# Shaping a nanobody against dethiobiotin synthase

The starting design is a nanobody with no reliably predicted way of sitting on its target, dethiobiotin synthase from Pasteurellaceae. Every structure and binding outcome here comes from computation, not experiment.

Target sequence: MGKVLFVSGIDTDIGKSIATGYYAKHLMQQGYSVITQKMVQTGCQDISTDIIVHRKIQGIALTEEDRQGITCPYLFDYPCSPHLSARLQQTCIDEKTIEKSTALLAQNYDYVLLEGAGA

Starting nanobody: QVQLQESGGGLVQTGGSLRLSCKASGRSFSSLAMAWSRQAPGKQREFVASIGRSGSNTYYSGSVKGRFTVSRDNAKETVYLQMNDLKPEDSAVYYCAAADAGAGPTVLALYDYWGRGTQVTVSS

Structure prediction before any mutation:
Amino acid sequence: MGKVLFVSGIDTDIGKSIATGYYAKHLMQQGYSVITQKMVQTGCQDISTDIIVHRKIQGIALTEEDRQGITCPYLFDYPCSPHLSARLQQTCIDEKTIEKSTALLAQNYDYVLLEGAGA
Amino acid sequence: QVQLQESGGGLVQTGGSLRLSCKASGRSFSSLAMAWSRQAPGKQREFVASIGRSGSNTYYSGSVKGRFTVSRDNAKETVYLQMNDLKPEDSAVYYCAAADAGAGPTVLALYDYWGRGTQVTVSS
């Protein structure tokens, strides 16, 4: 099972995505297989735009897990309010579903970088 | 285990309506998030709609939003898909799916239980 690293503590969604991508690139340069993961993203239909940013920084194509959506289990083309209180976020996403997607990724990668929800 | 049985498919004219049902048996229905998916010949199965176990969290693909409504009746252990303003592009086998989750993910790979499907054919 791969290691799961949680990426948090950054004030902006853009800065968090860039930081996640560069940390993934750094670990790849150390010889590890690495994938990044989101919990939720709104305003997207097909693929999380944050995941696209991660893959561009990593210098790799979209993975099969990205195409299946496993790397972003809650993807909406309209606003869900992931930045609301923790209680309201829990009504939009389910933690067990996030854990399941993380476990699937950890079976195939040395590192899974889980980007925290909200900013 | 959960067993899922879809019904209500059929042939309908463009602009028409159908209501699909999915009856669940076995495990407690009220603990499950439910989803509808569809697969047309030669295409990948695609997400249509999901509903959380409380009934208040509903999500729709962009291609059906505004035309389709997902709902559930926990007493009848049934989830529904009301399909209005049907188009030939909606022709597909529609599948019901379930996951042990509070809010239904939009990713079909995260659903554990699947029905056998019901055919919807929309004539032009």

Each variant is made from the incumbent, the best design so far, and compared with it. Substitutions are always in the binder, whose variable loops are called CDRs.

## 1. N57->S, A103->S, G104->A

Do N57->S in CDR2 and A103->S and G104->A in CDR3 affect binding? They seem to: predicted binding weakens. The serines bring small hydroxyl groups and alanine restricts the backbone, but neither design docks reliably, so contacts cannot explain the loss.

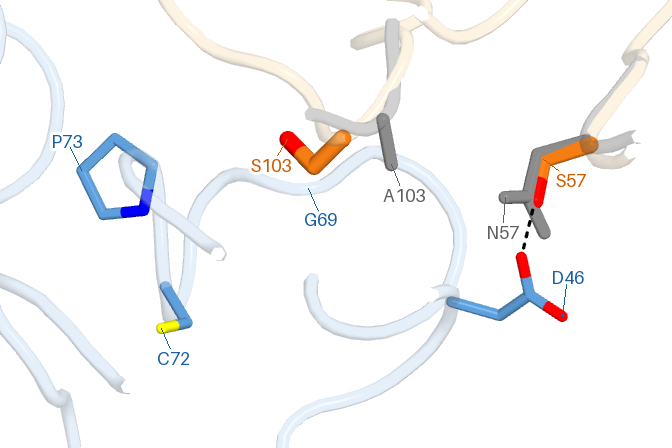
A103->S and N57->S near target D46, G69, C72 and P73, with the old binder overlaid on the new pose, old side chains gray, new ones orange and target residues blue. These views use one predicted model apiece and draw its polar contacts as dashes; the text counts only contacts that most of the models share.

## 2. Y59->I, V107->I, A109->L

Is binding tighter or looser after Y59->I, V107->I and A109->L? Looser, by prediction. CDR2 gives up an aromatic ring and CDR3 gains hydrophobic bulk, yet the binder's position remains uncertain.

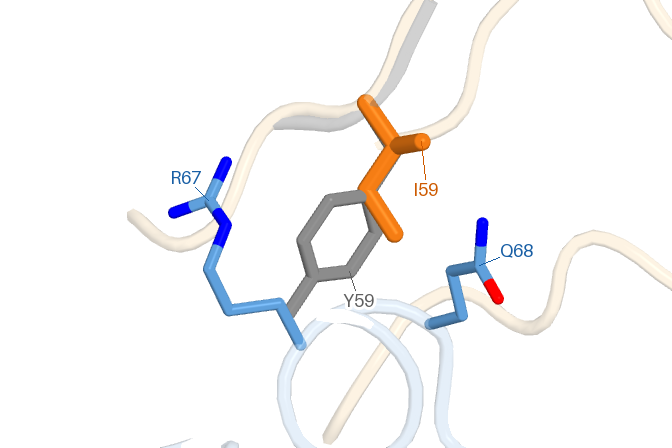
Y59->I near target R67 and Q68, with the old binder overlaid on the new pose.

## 3. Y59->I, P105->M

With Y59->I and P105->M, would the binder hold the target more firmly? No, less firmly in the model. Flexible methionine replaces rigid proline in CDR3, but without a dependable pose, the loss cannot be traced to either substitution.

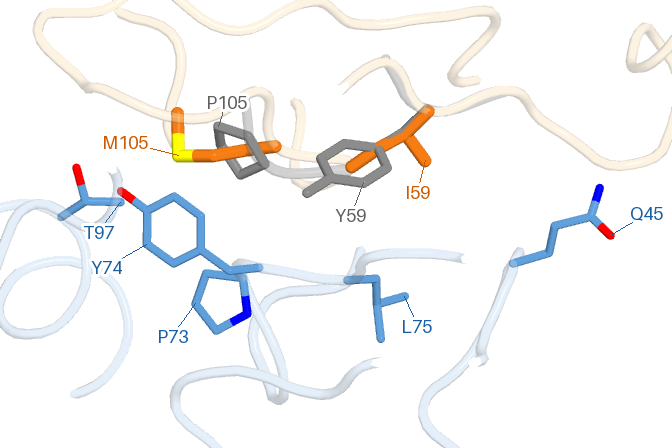
Y59->I and P105->M, overlaid on the new pose, with target Q45, P73, Y74, L75 and T97.

## 4. A101->G, A109->S, L110->Y

What would you expect A101->G, A109->S and L110->Y to do to binding? Probably weaken it, the prediction says. CDR3 gains backbone freedom and hydroxyl groups, but no clear interface emerges to show why it fares worse.

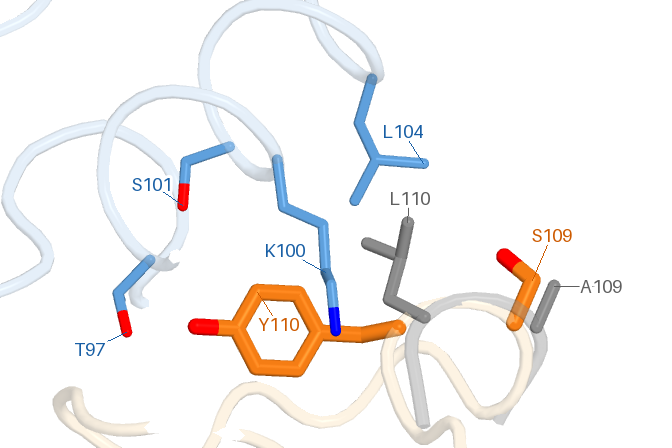
L110->Y and A109->S, overlaid on the new pose, with target T97, K100, S101 and L104.

## 5. G102->A, L110->V

The variant with G102->A and L110->V binds better than the incumbent: agree or disagree? Disagree; it is predicted to bind worse. CDR3 loses a flexible glycine and has a hydrophobic side chain shortened, while its placement stays unresolved.

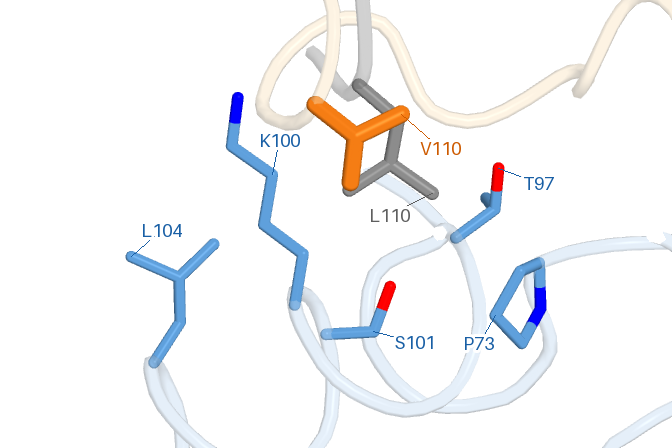
L110->V with target P73, T97, K100, S101 and L104.

## 6. A101->G, V107->T

True or false: A101->G and V107->T cost the binder some binding? True, computed binding drops. Both make CDR3 less hydrophobic, though there are no trustworthy contacts to link that chemistry to the result.

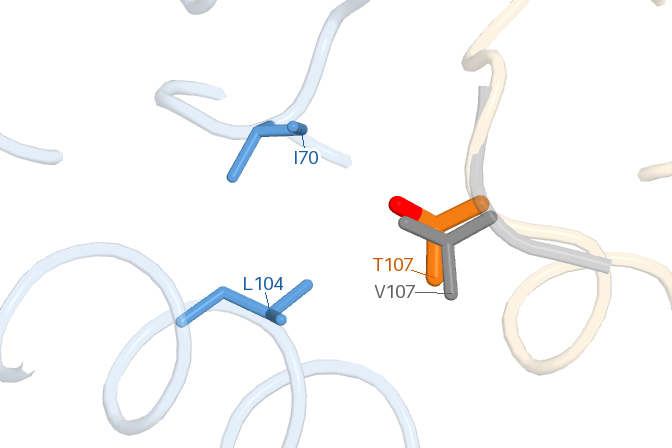
V107->T, overlaid on the new pose, with target I70 and L104.

## 7. P105->W, L110->D

Do P105->W and L110->D change how well the nanobody binds? Apparently so: modelled binding weakens. A bulky ring and a negative charge enter CDR3 without giving it a definite place on the target.

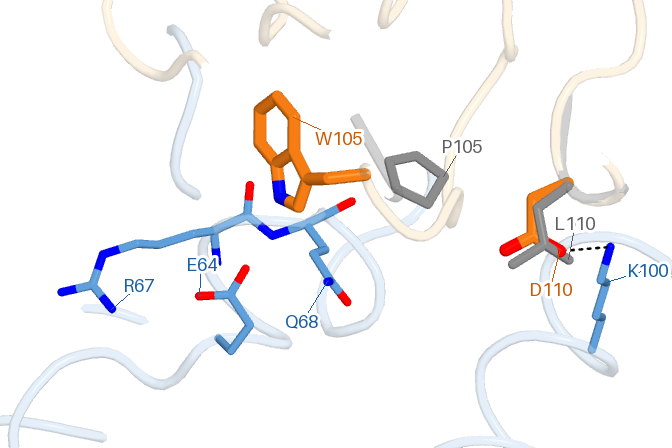
P105->W and L110->D, overlaid on the new pose, with target E64, R67, Q68 and K100.

## 8. T106->M, D112->G

Tighter or looser binding after T106->M and D112->G? The prediction is looser. CDR3 loses a hydroxyl and a negative charge, but docking is too uncertain to supply a reason. The starting design remains the incumbent.

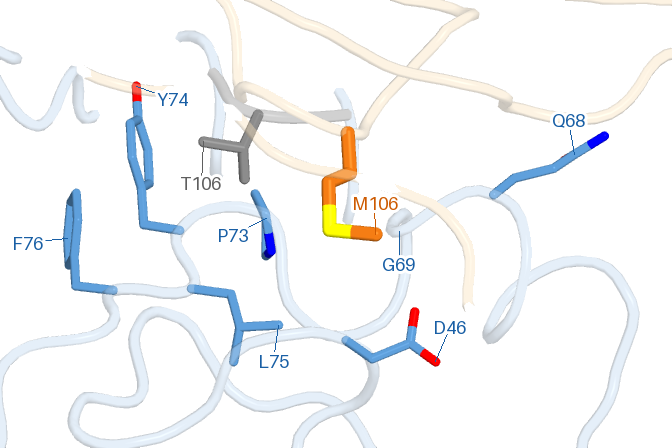
T106->M with target D46, G69, P73, L75 and F76.

## 9. S54->D, P105->S, V107->Q

Would S54->D, P105->S and V107->Q give a firmer hold on the target? Yes, the predicted hold is firmer, and all three carry forward.

The binder now adopts a credible pose. Its S105 hydrogen-bonds to the backbone of target P73, while its Q107 rests against target G69 and P73 and hydrogen-bonds to the backbone of target C72. Binder D54, in CDR2, makes no consistent contact. Polar side chains plausibly suit the exposed backbone of this target loop, although no substitution is tested alone.

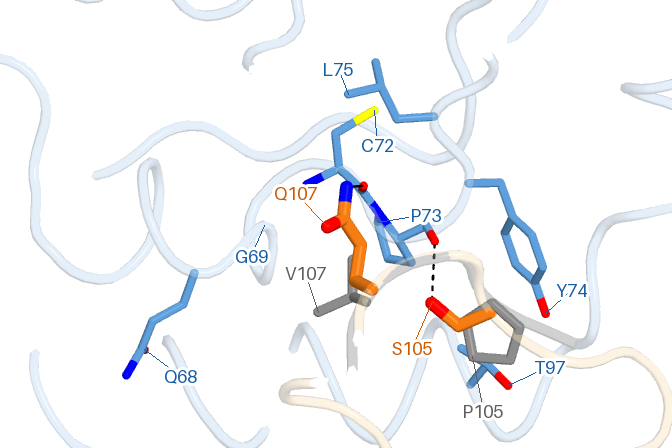
V107->Q and P105->S with target G69, C72, P73 and Y74.

## 10. Q107->A, A109->P

What, if anything, should Q107->A and A109->P do to binding strength? They are expected to increase it, and this variant becomes the incumbent.

Binder A107 still meets target G69 but gives up glutamine's contacts with target C72 and P73. Binder P109 lies against target Q68 and I70, as alanine did.

The pose also shifts. In the framework, the backbones of binder Y60 and G62 gain hydrogen bonds to target Q45 and D46, respectively, and binder K65 forms a salt bridge with target D77. Binder G62 loses its bond to target D77, and binder T106 lets go of target L75 and F76. The gain may come from this reseating, since the substituted residues add no contacts themselves.

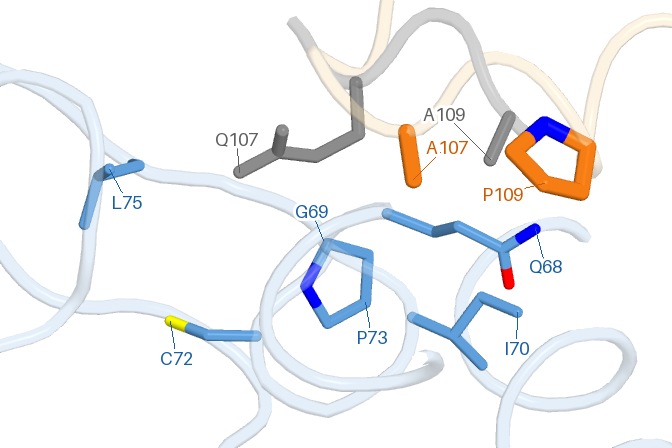
Q107->A and A109->P with target Q68, G69, I70, C72 and P73.

## 11. A101->S, T106->R

Would you agree that A101->S and T106->R make a better binder than the incumbent? The model disagrees: predicted binding is worse, so neither is kept.

Binder S101 stays against target D94 and adds a hydrogen bond to target T97. Binder R106, however, loses the backbone-to-backbone bond with target P73 and only grazes target D46, Q68, P73 and L75. Binder N57 gains a bond to the backbone of target C92, but binder Y60 and G62 lose theirs to target Q45 and D46. Long, charged arginine may fit this spot poorly.

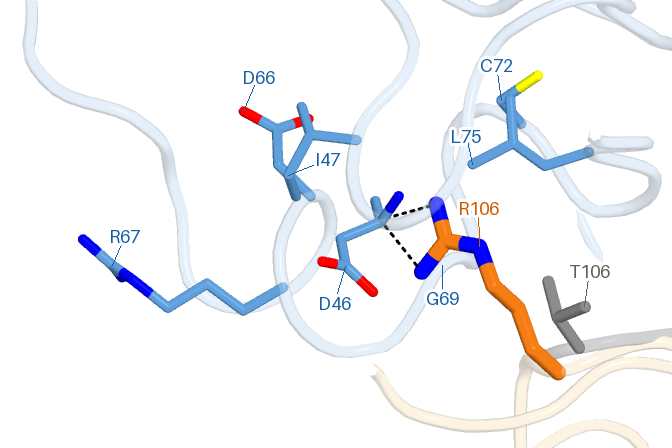
T106->R with target D46, G69, C72 and L75.

## 12. S105->D, L110->I

True or false: S105->D and L110->I sacrifice some binding? True, and the predicted loss is large, so the incumbent stands.

In the incumbent, S105 bonds to the backbone of target P73, and L110 nestles against target P73 and the helix bearing T97, K100 and S101. The variant has no reliable pose at all. Charged aspartate cannot donate a hydrogen bond as serine can, and isoleucine branches closer to the backbone than leucine. Either difference could be responsible.

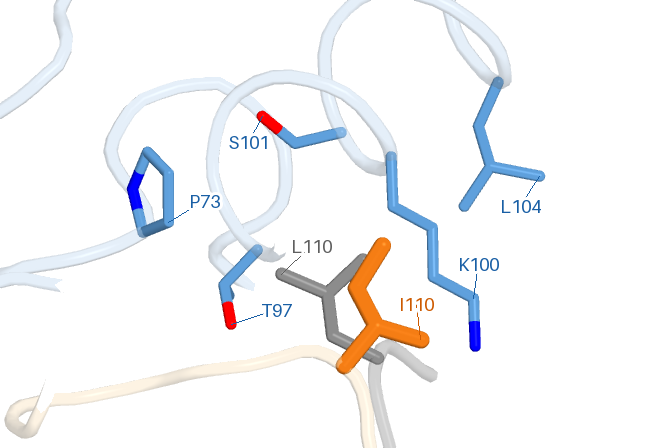
L110->I, with the variant overlaid on the incumbent's pose, beside target P73, T97, K100, S101 and L104.

## 13. T106->I, P109->S

Do T106->I and P109->S make a difference to binding? They appear to: predicted binding improves, and both are kept.

Binder I106 preserves the backbone bond with target P73 and adds packing against target G69, P73 and L75. Binder S105 also settles against target P73. Binder S109 only brushes target I70, K100 and L104, where proline had pressed on target Q68 and I70. Isoleucine is the likelier contributor, since it keeps threonine's branching while offering a nonpolar surface to a nonpolar patch.

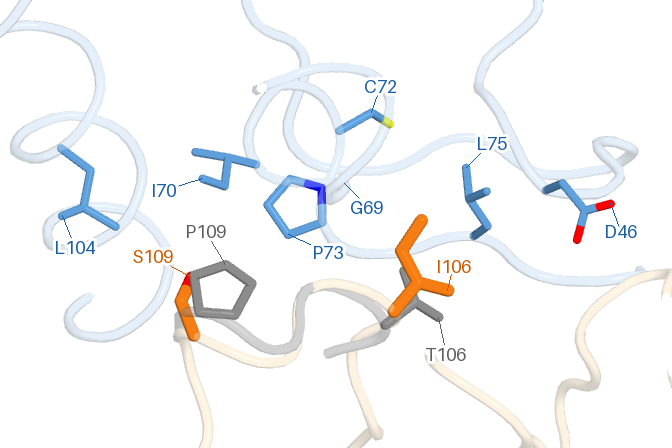
T106->I and P109->S with target G69, I70, P73, L75 and L104.

## 14. R53->S, I106->T

Does binding tighten or loosen with R53->S and I106->T? It is predicted to loosen greatly, and both are discarded.

Binder position 53, in CDR2, has no lasting target contact before or after. Binder T106 keeps the main-chain bond and adds hydrogen bonds to the backbones of target P73 and L75, but isoleucine's packing disappears. The pose moves, and binder Y59 loses its bonds to the backbones of target C44 and D46 and its packing against target L75.

New polar links from binder N57, D100 and G102 to target T91, K96 and D94, respectively, evidently do not compensate. This suggests that nonpolar packing at 106 matters, though an indirect effect of R53->S remains possible.

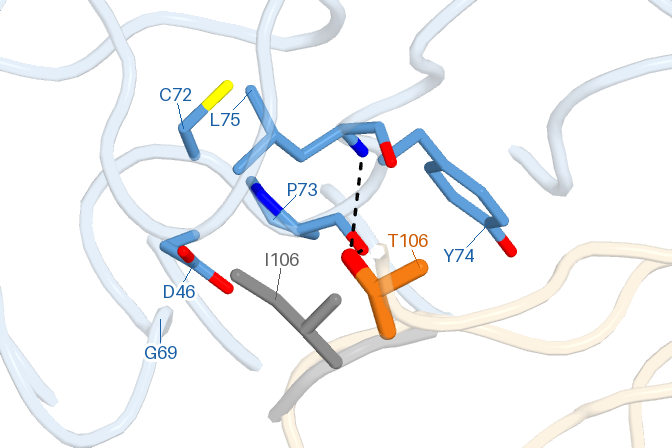
I106->T with target G69, C72, P73, Y74 and L75.

## 15. A101->S, L108->V

Given A101->S and L108->V, would the binder grip more firmly? Yes, according to the prediction, and both are retained.

Binder S101 sits against target D94, which alanine only skimmed. Binder V108, like leucine, hardly reaches target Q68. Binder L110 gains a backbone hydrogen bond to target K100 and loses its packing with target P73. Serine may suit its acidic neighbor, but it also appears in the unsuccessful variant 11, so its own contribution is uncertain.

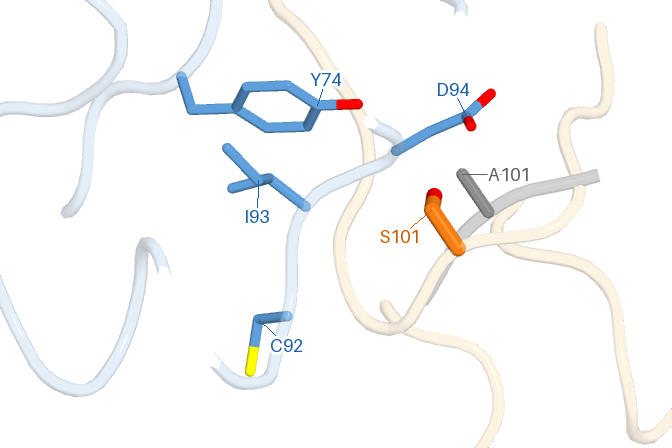
A101->S with target Y74, C92, I93 and D94.

## What this target wants from a binder

Variant 15 is the best overall, with a confidently modelled interface and far better predicted binding than the start. It carries S54->D, A101->S, P105->S, T106->I, V107->A, L108->V and A109->S.

Final nanobody: QVQLQESGGGLVQTGGSLRLSCKASGRSFSSLAMAWSRQAPGKQREFVASIGRDGSNTYYSGSVKGRFTVSRDNAKETVYLQMNDLKPEDSAVYYCAAADSGAGSIAVSLYDYWGRGTQVTVSS

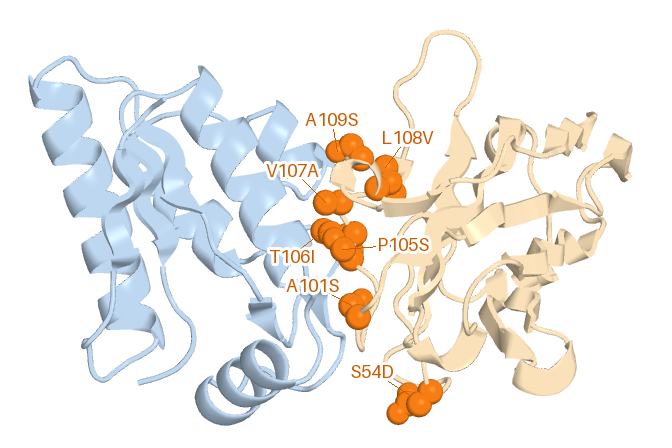
The final complex, with the target pale blue, the binder pale orange and side chains that differ from the start as orange spheres.

The predictions favor a CDR3 fitted around target G69, P73 and L75, with a small hydrogen-bond donor at binder 105, a branched nonpolar side chain at 106 and a small residue at 107. Binder S101 meets target D94, while small G102 and A103 pair backbones with target C92. Binder L110 lies along the target helix, where binder D112 forms a salt bridge with target K100 despite the nearby like charge of target D94.

Outside CDR3, polar binder N57 bonds to target Y78, and aromatic binder Y59 covers target L75, F76 and D77 while bonding to the backbones of target C44 and D46. Framework Y60, G62 and positively charged K65 engage target Q45, D46 and D77.

The predictions disfavor variants with aspartate at binder 105, arginine or a return to threonine at 106, or any tested replacement of Y59 or L110. Because substitutions always come in groups, these preferences are inferences from combinations.